# An antibody Fv against NrdH-redoxin

The starting design is an antibody Fv directed at NrdH-redoxin from Verrucomicrobiota. All structures and binding outcomes here are computed, not measured.

Starting design: VH: QVELVQSGAEVKKPGESLKISCKGSGYTFTRLEIGWVRQAPGKGLEWMGIIHLKYDEIRYSPSFQGQVTISADKSISTAYLQWSSLKASDTAMYYCATLERHNWYFHYWGQGTLVTVSS VL: DIALTQPASVSGSPGQSITISCTGTSSDVGVLIDISWYQQHPGKAPKLMIYDNTNIASGVSNRFSGSKSGNTASLTISGLQAEDEADYYCSSEDDKFDTGVFGGGTKLTVL

Target: MPDRTLKIRLFTKSYCGWCHEAIDWLESKGLTFDNLEVISDSSAMQELRDLTGRDMTPSIDVNGEILADFGVDELETWWKSKGFDKAI

Backbone model:
């Protein structure tokens, strides 16, 4: 059985208001996550590029499932489509 | 449909303050960012800065940091560009435009506000 | 820092194809940073023509096309018409300041 615990990595830029919205959404759900700030961390930037082909933020990795370059509305839809709301 | 309507032309003297407006309609105001673009007479476009409206987070281009103030009143779906002390070199057309999430392009533009600053 | 360099002017005759270049000072333009293009007629607000290097904006003729090779983006106008006479600007994000940058603009004259 897969672990019901979500391993969440959020790729962000520190000056990104859309990233601020994503962070607030995750926190509002009581979720813990790794914040991978890609401007200050070049290996995080490279990983973002490897996973998505771009440097667009916010992008999220949940248990190996990737959503790139999203707004919160897209995140909510995707979250439900992957069944992650049942892991909370 | 997304529409941005800017305040009317202004004729000012050096040292005066000014606040111009950009009212958005036809969309949820906080779903898009608002950017300001300057165009001096006969010159090109200059990116001034951007406001993220949900958190009132502003990012200025280096040339405009400390020169203008970008703000918004979300209750009336309006963004602002403001000077505390105008200079003759502030004479320009000023546009507001929408910036979509994840993108660095302006999709919908206001009609522009001509600001003339002369002695 | 990214600067975008455009020719000051280009010209063409009705029916011809013309290309306007936009060259970035950063190699990121060729890989990661997308270019947009704007048309501006005298006294009018700019209009988005191309976004994400190649995508034609809604309501824009498919006579307009965008491409990018290396750190140079190109706007191509086929079947040139008199109403295409305008100023054209490329734009991108700045790689350092969380804002954008415009190219210097290109005046297109239709002869």
């Amino acid at each position: 059985m897969p672990d019901r615990t979500l391993k969440i990595r959020l790729f962000t830029k520190s000056y990104c208001g859309w990233c601020h919205e994503a962070i607030d959404w995750l926190e509002s759900k009581g979720l813990t996550f790794d914040n991978l700030e890609v401007i200050s961390d070049s290996s995080a930037m490279q990983e973002l590029r490897d996973l998505t082909g771009r440097d667009m933020t916010p992008s999220i990795d949940v248990n190996g499932e990737i959503l790139a370059d999203f707004g919160v509305d897209e995140l909510e839809t995707w979250w439900k489509s992957k069944g992650f709301d049942k892991a909370i | 449909q997304v529409e941005l309507v800017q305040s009317g032309a202004e004729v000012k003297k050096p040292g005066e303050s000014l606040k111009i407006s950009c009212k958005g309609s036809g969309y949820t105001f906080t779903r898009l960012e608002i950017g300001w673009v300057r165009q001096a007479p006969g010159k090109g476009l200059e990116w001034m800065g951007i406001i993220h409206l949900k958190y009132d987070e502003i990012r200025y281009s280096p040339s405009f940091q400390g020169q203008v103030t970008i703000s918004a009143d979300k209750s009336i779906s309006t963004a602002y560009l403001q000077w505390s002390s105008l200079k003759a070199s502030d004479t320009a057309m000023y546009y507001c435009a929408t910036l979509e999430r994840h993108n660095w392009y302006f999709h919908y533009w206001g009609q522009g506000t001509l600001v003339t600053v002369s002695s | 820092d990214i600067a975008l360099t455009q020719p000051a002017s280009v010209s063409g005759s009705p029916g011809q194809s013309i290309t306007i270049s936009c060259t970035g000072t950063s190699s990121d333009v060729g890989v990661l940073i997308d270019i947009s293009w704007y048309q501006q007629h005298p006294g009018k607000a700019p209009k988005l023509m191309i976004y994400d290097n190649t995508n034609i904006a809604s309501g824009v003729s498919n006579r307009f096309s965008g491409s990018k090779s290396g750190n140079t983006a190109s706007l191509t106008i086929s079947g040139l018409q008199a109403e295409d006479e305008a100023d054209y600007y490329c734009s991108s994000e700045d790689d350092k300041f969380d804002t954008g940058v415009f190219g210097g603009g290109t005046k297109l004259t239709v002869l």

Binder residues carry HC (heavy chain) or LC (light chain) and are numbered sequentially along each chain; unprefixed residues are the target's.

HC E33, HC H52 and HC R101 surround W18, on a target helix that HC Y55 and HC E57 also touch. HC R101 pairs with acidic D69 and E74, while the light chain meets Y15, R49 and R54. Each step modifies the baseline, the best design so far.

## Around the W18 helix

Q: What do HC K54H, HC R59W and LC D98M do?

A: The variant is predicted to bind far worse. In the baseline, HC K54 rests against E21, LC D98 lies on Y15, and HC R59 grazes that ring. The variant cannot be placed reliably, so its contacts offer no explanation.

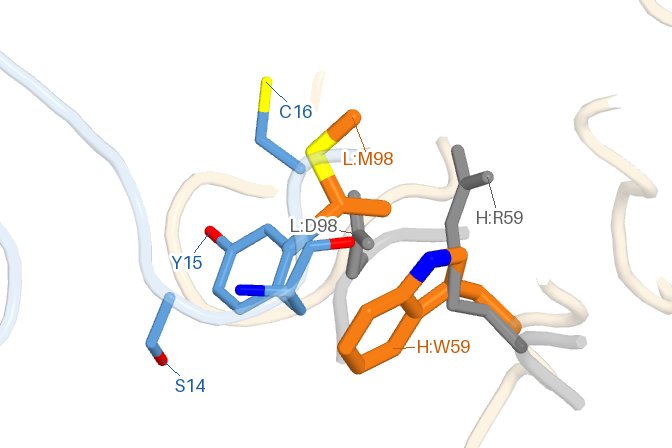
LC D98M and HC R59W near S14, Y15 and C16, with old side chains gray, new ones orange and target residues blue. Here and below, any dashes link polar atoms that lie close in one sampled model; a bond that most other predictions lack is treated as absent in the text.

Q: How do HC R31A, HC E33W and HC Y55A fare?

A: By the model, binding is far less likely. HC R31 only skims W18 and D73, but HC Y55 lies along H20, E21 and D24 and hydrogen-bonds to D24, which alanine's side chain cannot do. Tryptophan may also crowd W18, though the new arrangement is uncertain.

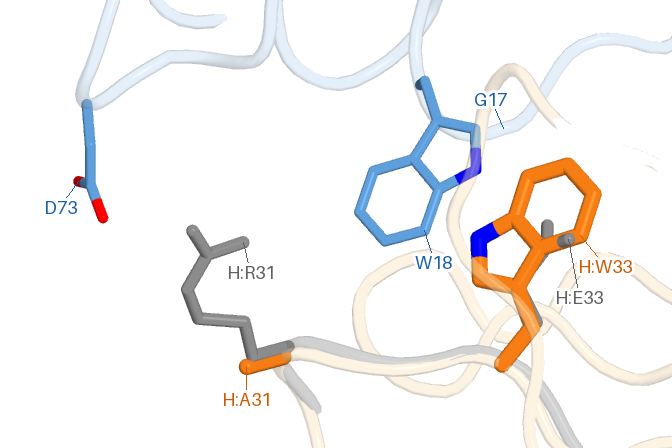
HC R31A and HC E33W overlaid on the baseline pose, with G17, W18 and D73.

Q: What about HC R31V, HC H52K and HC R101T?

A: Predicted binding is far worse, with no dependable structure. HC H52 hydrogen-bonds to E21 and the G17 backbone, while HC R101 lies across W18, F70 and G71. Lysine lacks histidine's ring, and threonine lacks arginine's reach and charge; either could matter.

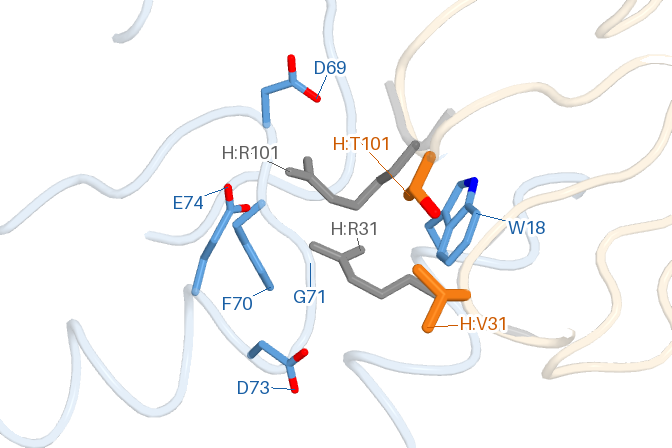
HC R101T and HC R31V overlaid on the baseline pose, with W18, D69, D73 and E74.

Q: What does HC E33L do alone?

A: It is predicted to bind far worse. The glutamate sits against W18, and leucine's placement is unresolved. A bulky nonpolar group may fit poorly there, despite the aromatic neighbour.

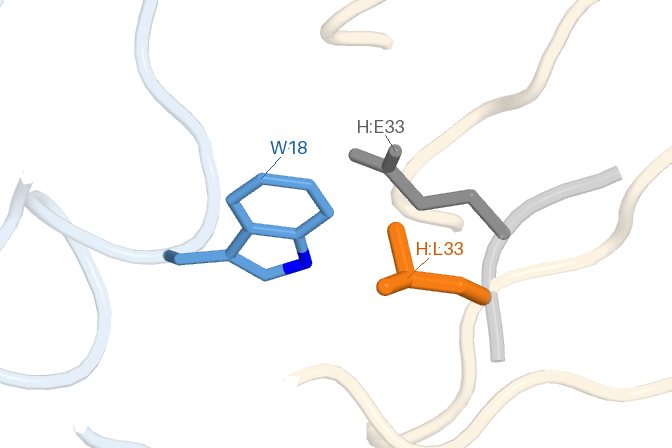
HC E33L beside W18.

Q: What follows from HC T30S, HC Y55R and HC R101Y?

A: The model makes binding far less likely and settles on no pose. HC T30 merely brushes W18, so likelier causes are losing the tyrosine that bonds to D24 or the positive charge facing D69 and E74.

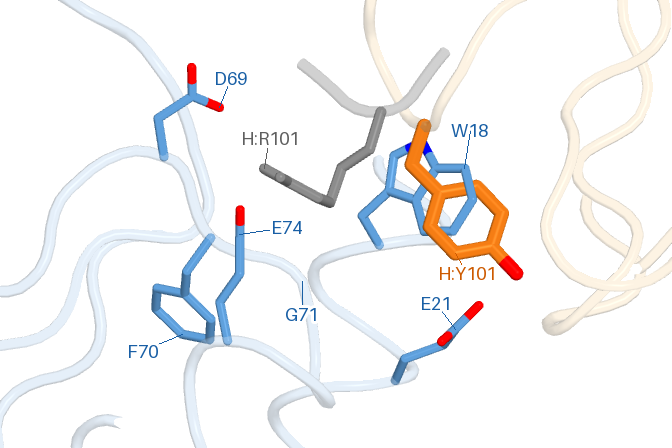
HC R101Y overlaid on the baseline pose, with W18, D69 and E74.

Q: How does HC H52F compare?

A: This variant is predicted to bind far worse. Its contacts are unknown, but phenylalanine keeps a ring while lacking the nitrogens that bond to G17 and E21, suggesting that polarity matters here.

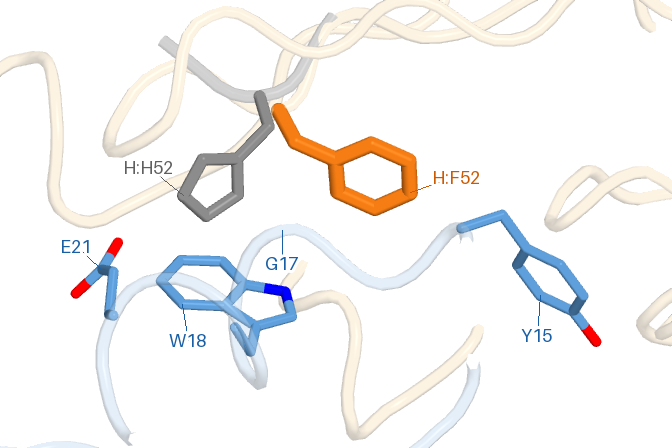
HC H52F overlaid on the baseline pose, with G17, W18 and E21.

Q: And HC E33M?

A: Binding is far less likely, by the model, and no clear pose emerges. Methionine is more flexible than leucine, yet apparently also a poor substitute for glutamate against W18.

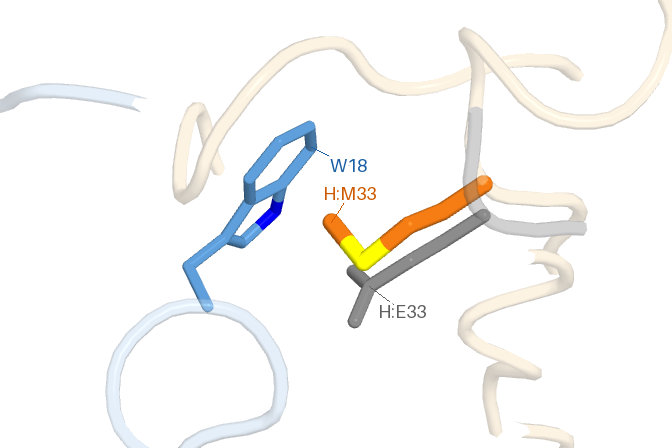
HC E33M next to W18.

## The acidic patch and the neighbouring helix

Q: What happens with HC Y55F, HC R59L and HC R101N?

A: The combination is predicted to bind far worse. It removes the hydroxyl that bonds to D24, the arginine near Y15 and the charge paired with D69 and E74. The new geometry is unresolved, and the effects cannot be separated.

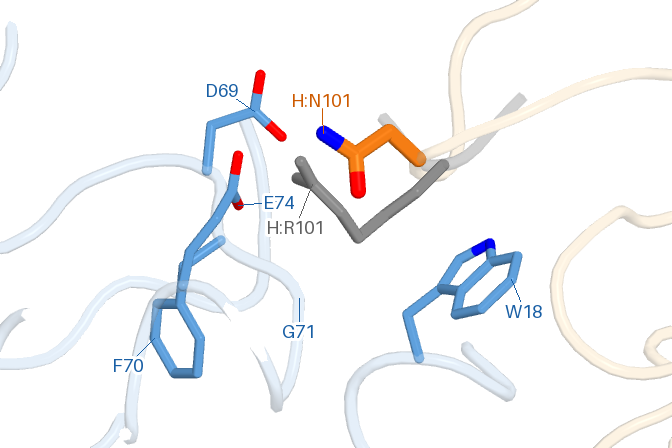
HC R101N overlaid on the baseline pose, with W18, D69 and E74.

Q: What is the effect of HC R101K, HC H102N and HC W104Y?

A: Predicted binding is worse. Lysine preserves the charge facing the acidic patch, asparagine replaces a ring resting on D69, and HC W104 has no consistent target contact to lose. Without a trustworthy pose, the cause stays open.

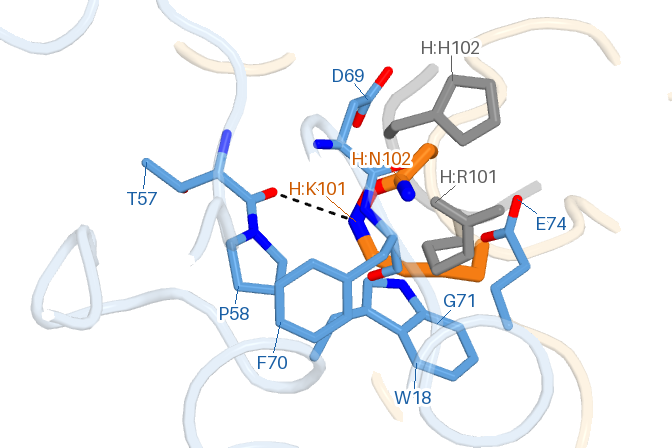
HC R101K and HC H102N with W18, T57, D69 and E74.

Q: How does the design respond to HC E33N, HC E57L and HC H102N?

A: It becomes far less likely to bind, by the model, and its placement is uncertain. Side chains touching W18 and D69 change, and leucine cannot reproduce the hydrogen bond from HC E57 to H20, one plausible cost.

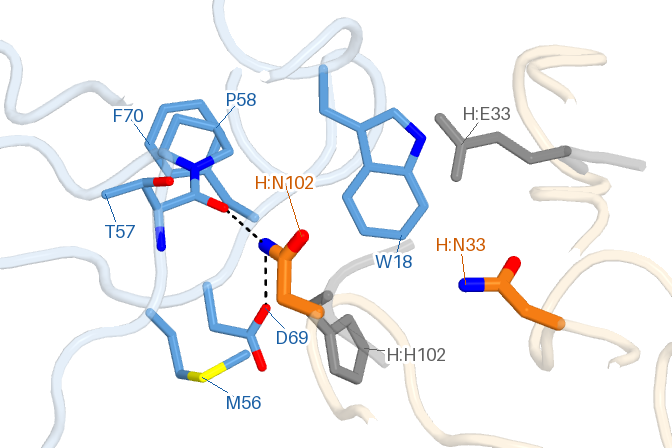
HC H102N and HC E33N with W18, T57 and D69.

Q: What comes of HC E33H, HC Y55H and LC D34Y?

A: The result is predicted to bind far worse. These substitutions alter the partners of W18 and D24 and remove an acid paired with R54. No reliable structure shows which matters most.

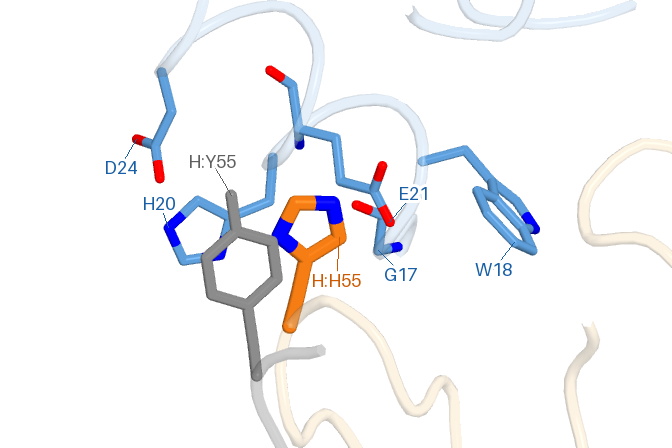
HC Y55H overlaid on the baseline pose, with H20, E21 and D24.

## The loop from G53 to T57

Q: What does LC D34P do by itself?

A: It is predicted to bind better, and replaces the starting design as the baseline. Aspartate's salt bridge to R54 gives way to proline packing against M56, and LC D52 now pairs with R54. Adding nonpolar contact while keeping R54 paired may outweigh a new like-charge approach between LC D28 and D55.

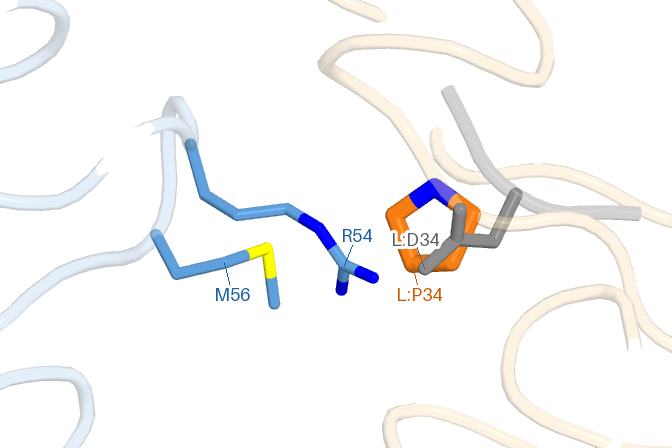
LC D34P with R54 and M56.

Q: How do HC R101K, HC H102N and LC L32Y fare on this baseline?

A: Binding is more likely, by the model, and all three are carried forward. HC K101 keeps the W18 contact and E74 salt bridge but gives up D69, F70 and G71. HC H102, by now hydrogen-bonded to E74 and the D69 backbone, becomes an asparagine that touches W18 and T57 and bonds to the T57 backbone. LC Y32 retains leucine's contacts with R49 and G53 through D55.

The same HC pair fares worse in the earlier step with HC W104Y and neither LC substitution, so context seems to matter, and no single change earns the credit.

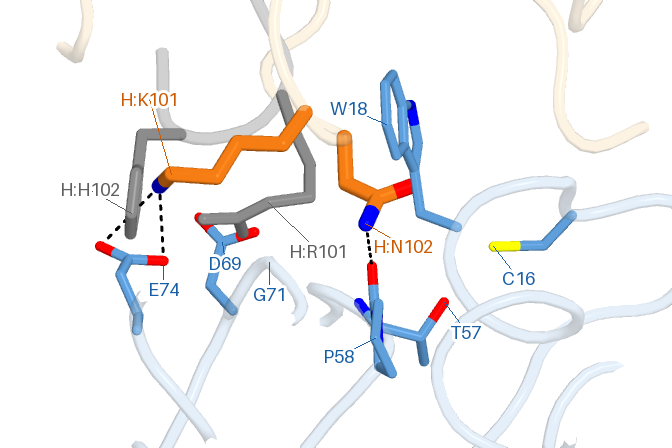
HC R101K and HC H102N among C16, W18, T57, D69 and E74.

Q: What about HC Y55F with LC D28H, LC I33P and LC N53D?

A: This step is predicted to bind far worse and yields no firm pose. It removes the hydroxyl bonded to D24 and the LC D28 charge paired with R49, and changes residues touching D55 and grazing R54. Every replacement of HC Y55 accompanies a large drop, though none is tested alone.

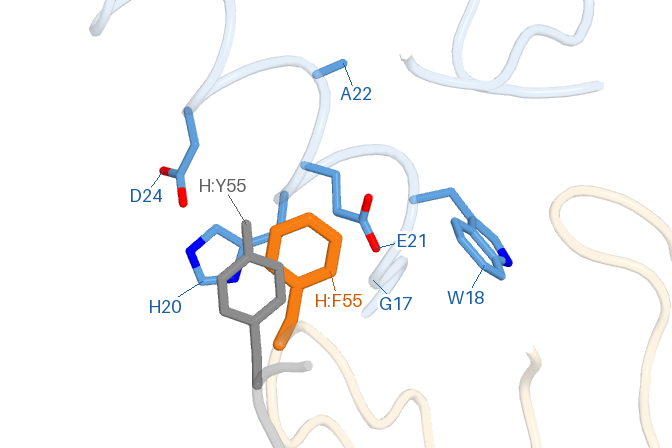
HC Y55F overlaid on the baseline pose, with H20, E21 and D24.

## The heavy-chain surface facing W18

Q: What does HC L99E do?

A: The design is less likely to bind, by the model, so the baseline stands. Both side chains only skim W18, but neighbouring contacts shift. HC E57 gains a bond to the G17 backbone, while HC H52 loses its bond to E21, HC K54 its packing on E21, and HC K101 its packing on W18. The added charge may unsettle this region.

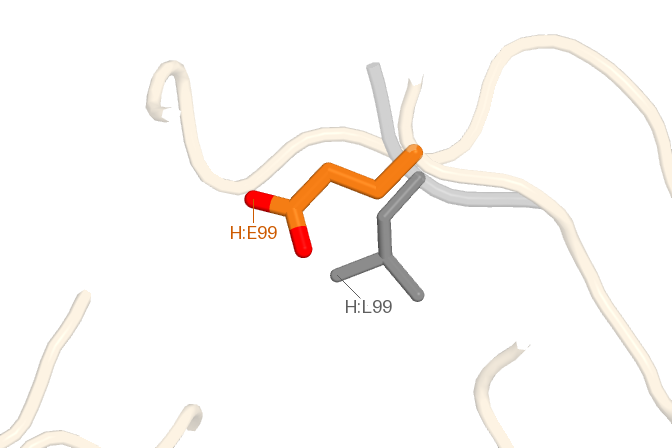
HC L99E, with no target residue near enough to draw.

Q: What happens with HC T28D, HC E33G, HC Y105T and LC I33T?

A: The variant is predicted to bind better and becomes the baseline. HC E33, which by now both touches and hydrogen-bonds to W18, shrinks to a glycine that hardly reaches it, while HC I50 and HC L99 gain contact with the ring. Glycine may make room that leucine and methionine do not, although this substitution is not isolated.

LC T33 only brushes D55 and M56, where isoleucine rested on D55, and HC positions 28 and 105 make no steady contact before or after. Packing is lost between HC K54 and E21, HC N102 and T57, and LC Y32 and G53.

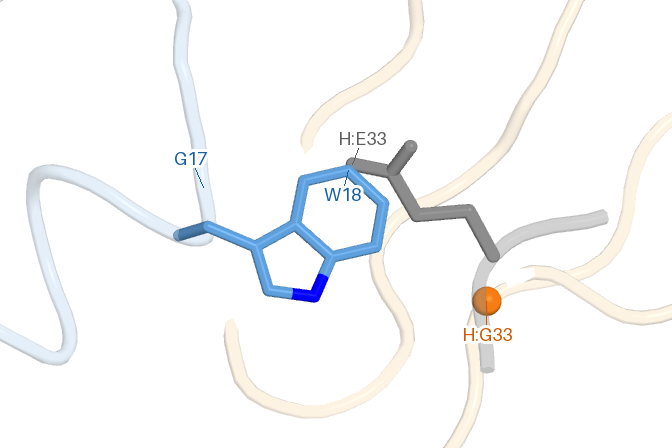
HC E33G with G17 and W18.

## The whole interface

The best design carries HC T28D, HC E33G, HC R101K, HC H102N, HC Y105T, LC L32Y, LC I33T and LC D34P. It is predicted to bind far better than the start, with moderate confidence in the modelled interface.

Final design: VH: QVELVQSGAEVKKPGESLKISCKGSGYDFTRLGIGWVRQAPGKGLEWMGIIHLKYDEIRYSPSFQGQVTISADKSISTAYLQWSSLKASDTAMYYCATLEKNNWTFHYWGQGTLVTVSS VL: DIALTQPASVSGSPGQSITISCTGTSSDVGVYTPISWYQQHPGKAPKLMIYDNTNIASGVSNRFSGSKSGNTASLTISGLQAEDEADYYCSSEDDKFDTGVFGGGTKLTVL

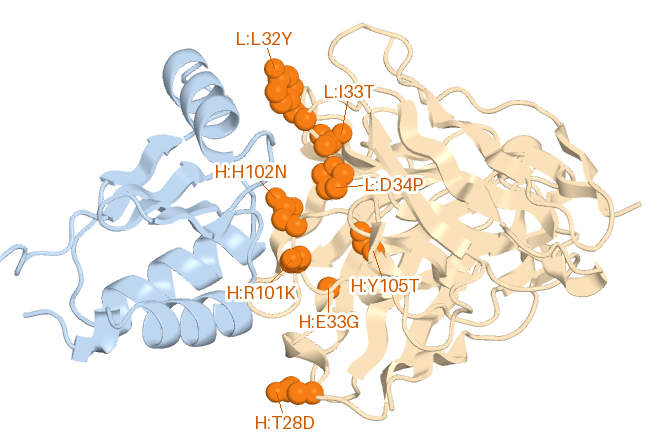
The final complex, with the target pale blue, the binder pale orange and side chains that differ from the start as orange spheres.

The predictions favor enclosing W18 with nonpolar HC I50 and HC L99 and polar HC N102, apparently helped by glycine at HC 33. Along that helix, they favor hydrogen-bonding side chains: HC H52 for G17 and E21, HC Y55 for D24, and HC E57 for G17 and H20. At the target loop, LC P34 covers M56, LC Y32 lies along R54 and D55, and HC N102 bonds to T57.

Opposite charges complete the modelled site: HC K101 with E74, HC R31 with D73, LC D52 with R54, LC D95 with R49, and LC E93 and LC D98 with K13.

Single substitutions argue against leucine or methionine at HC 33, phenylalanine at HC 52 and glutamate at HC 99. Combined steps suggest, less firmly, avoiding loss of the tyrosine at HC 55 or the positive charge at HC 101.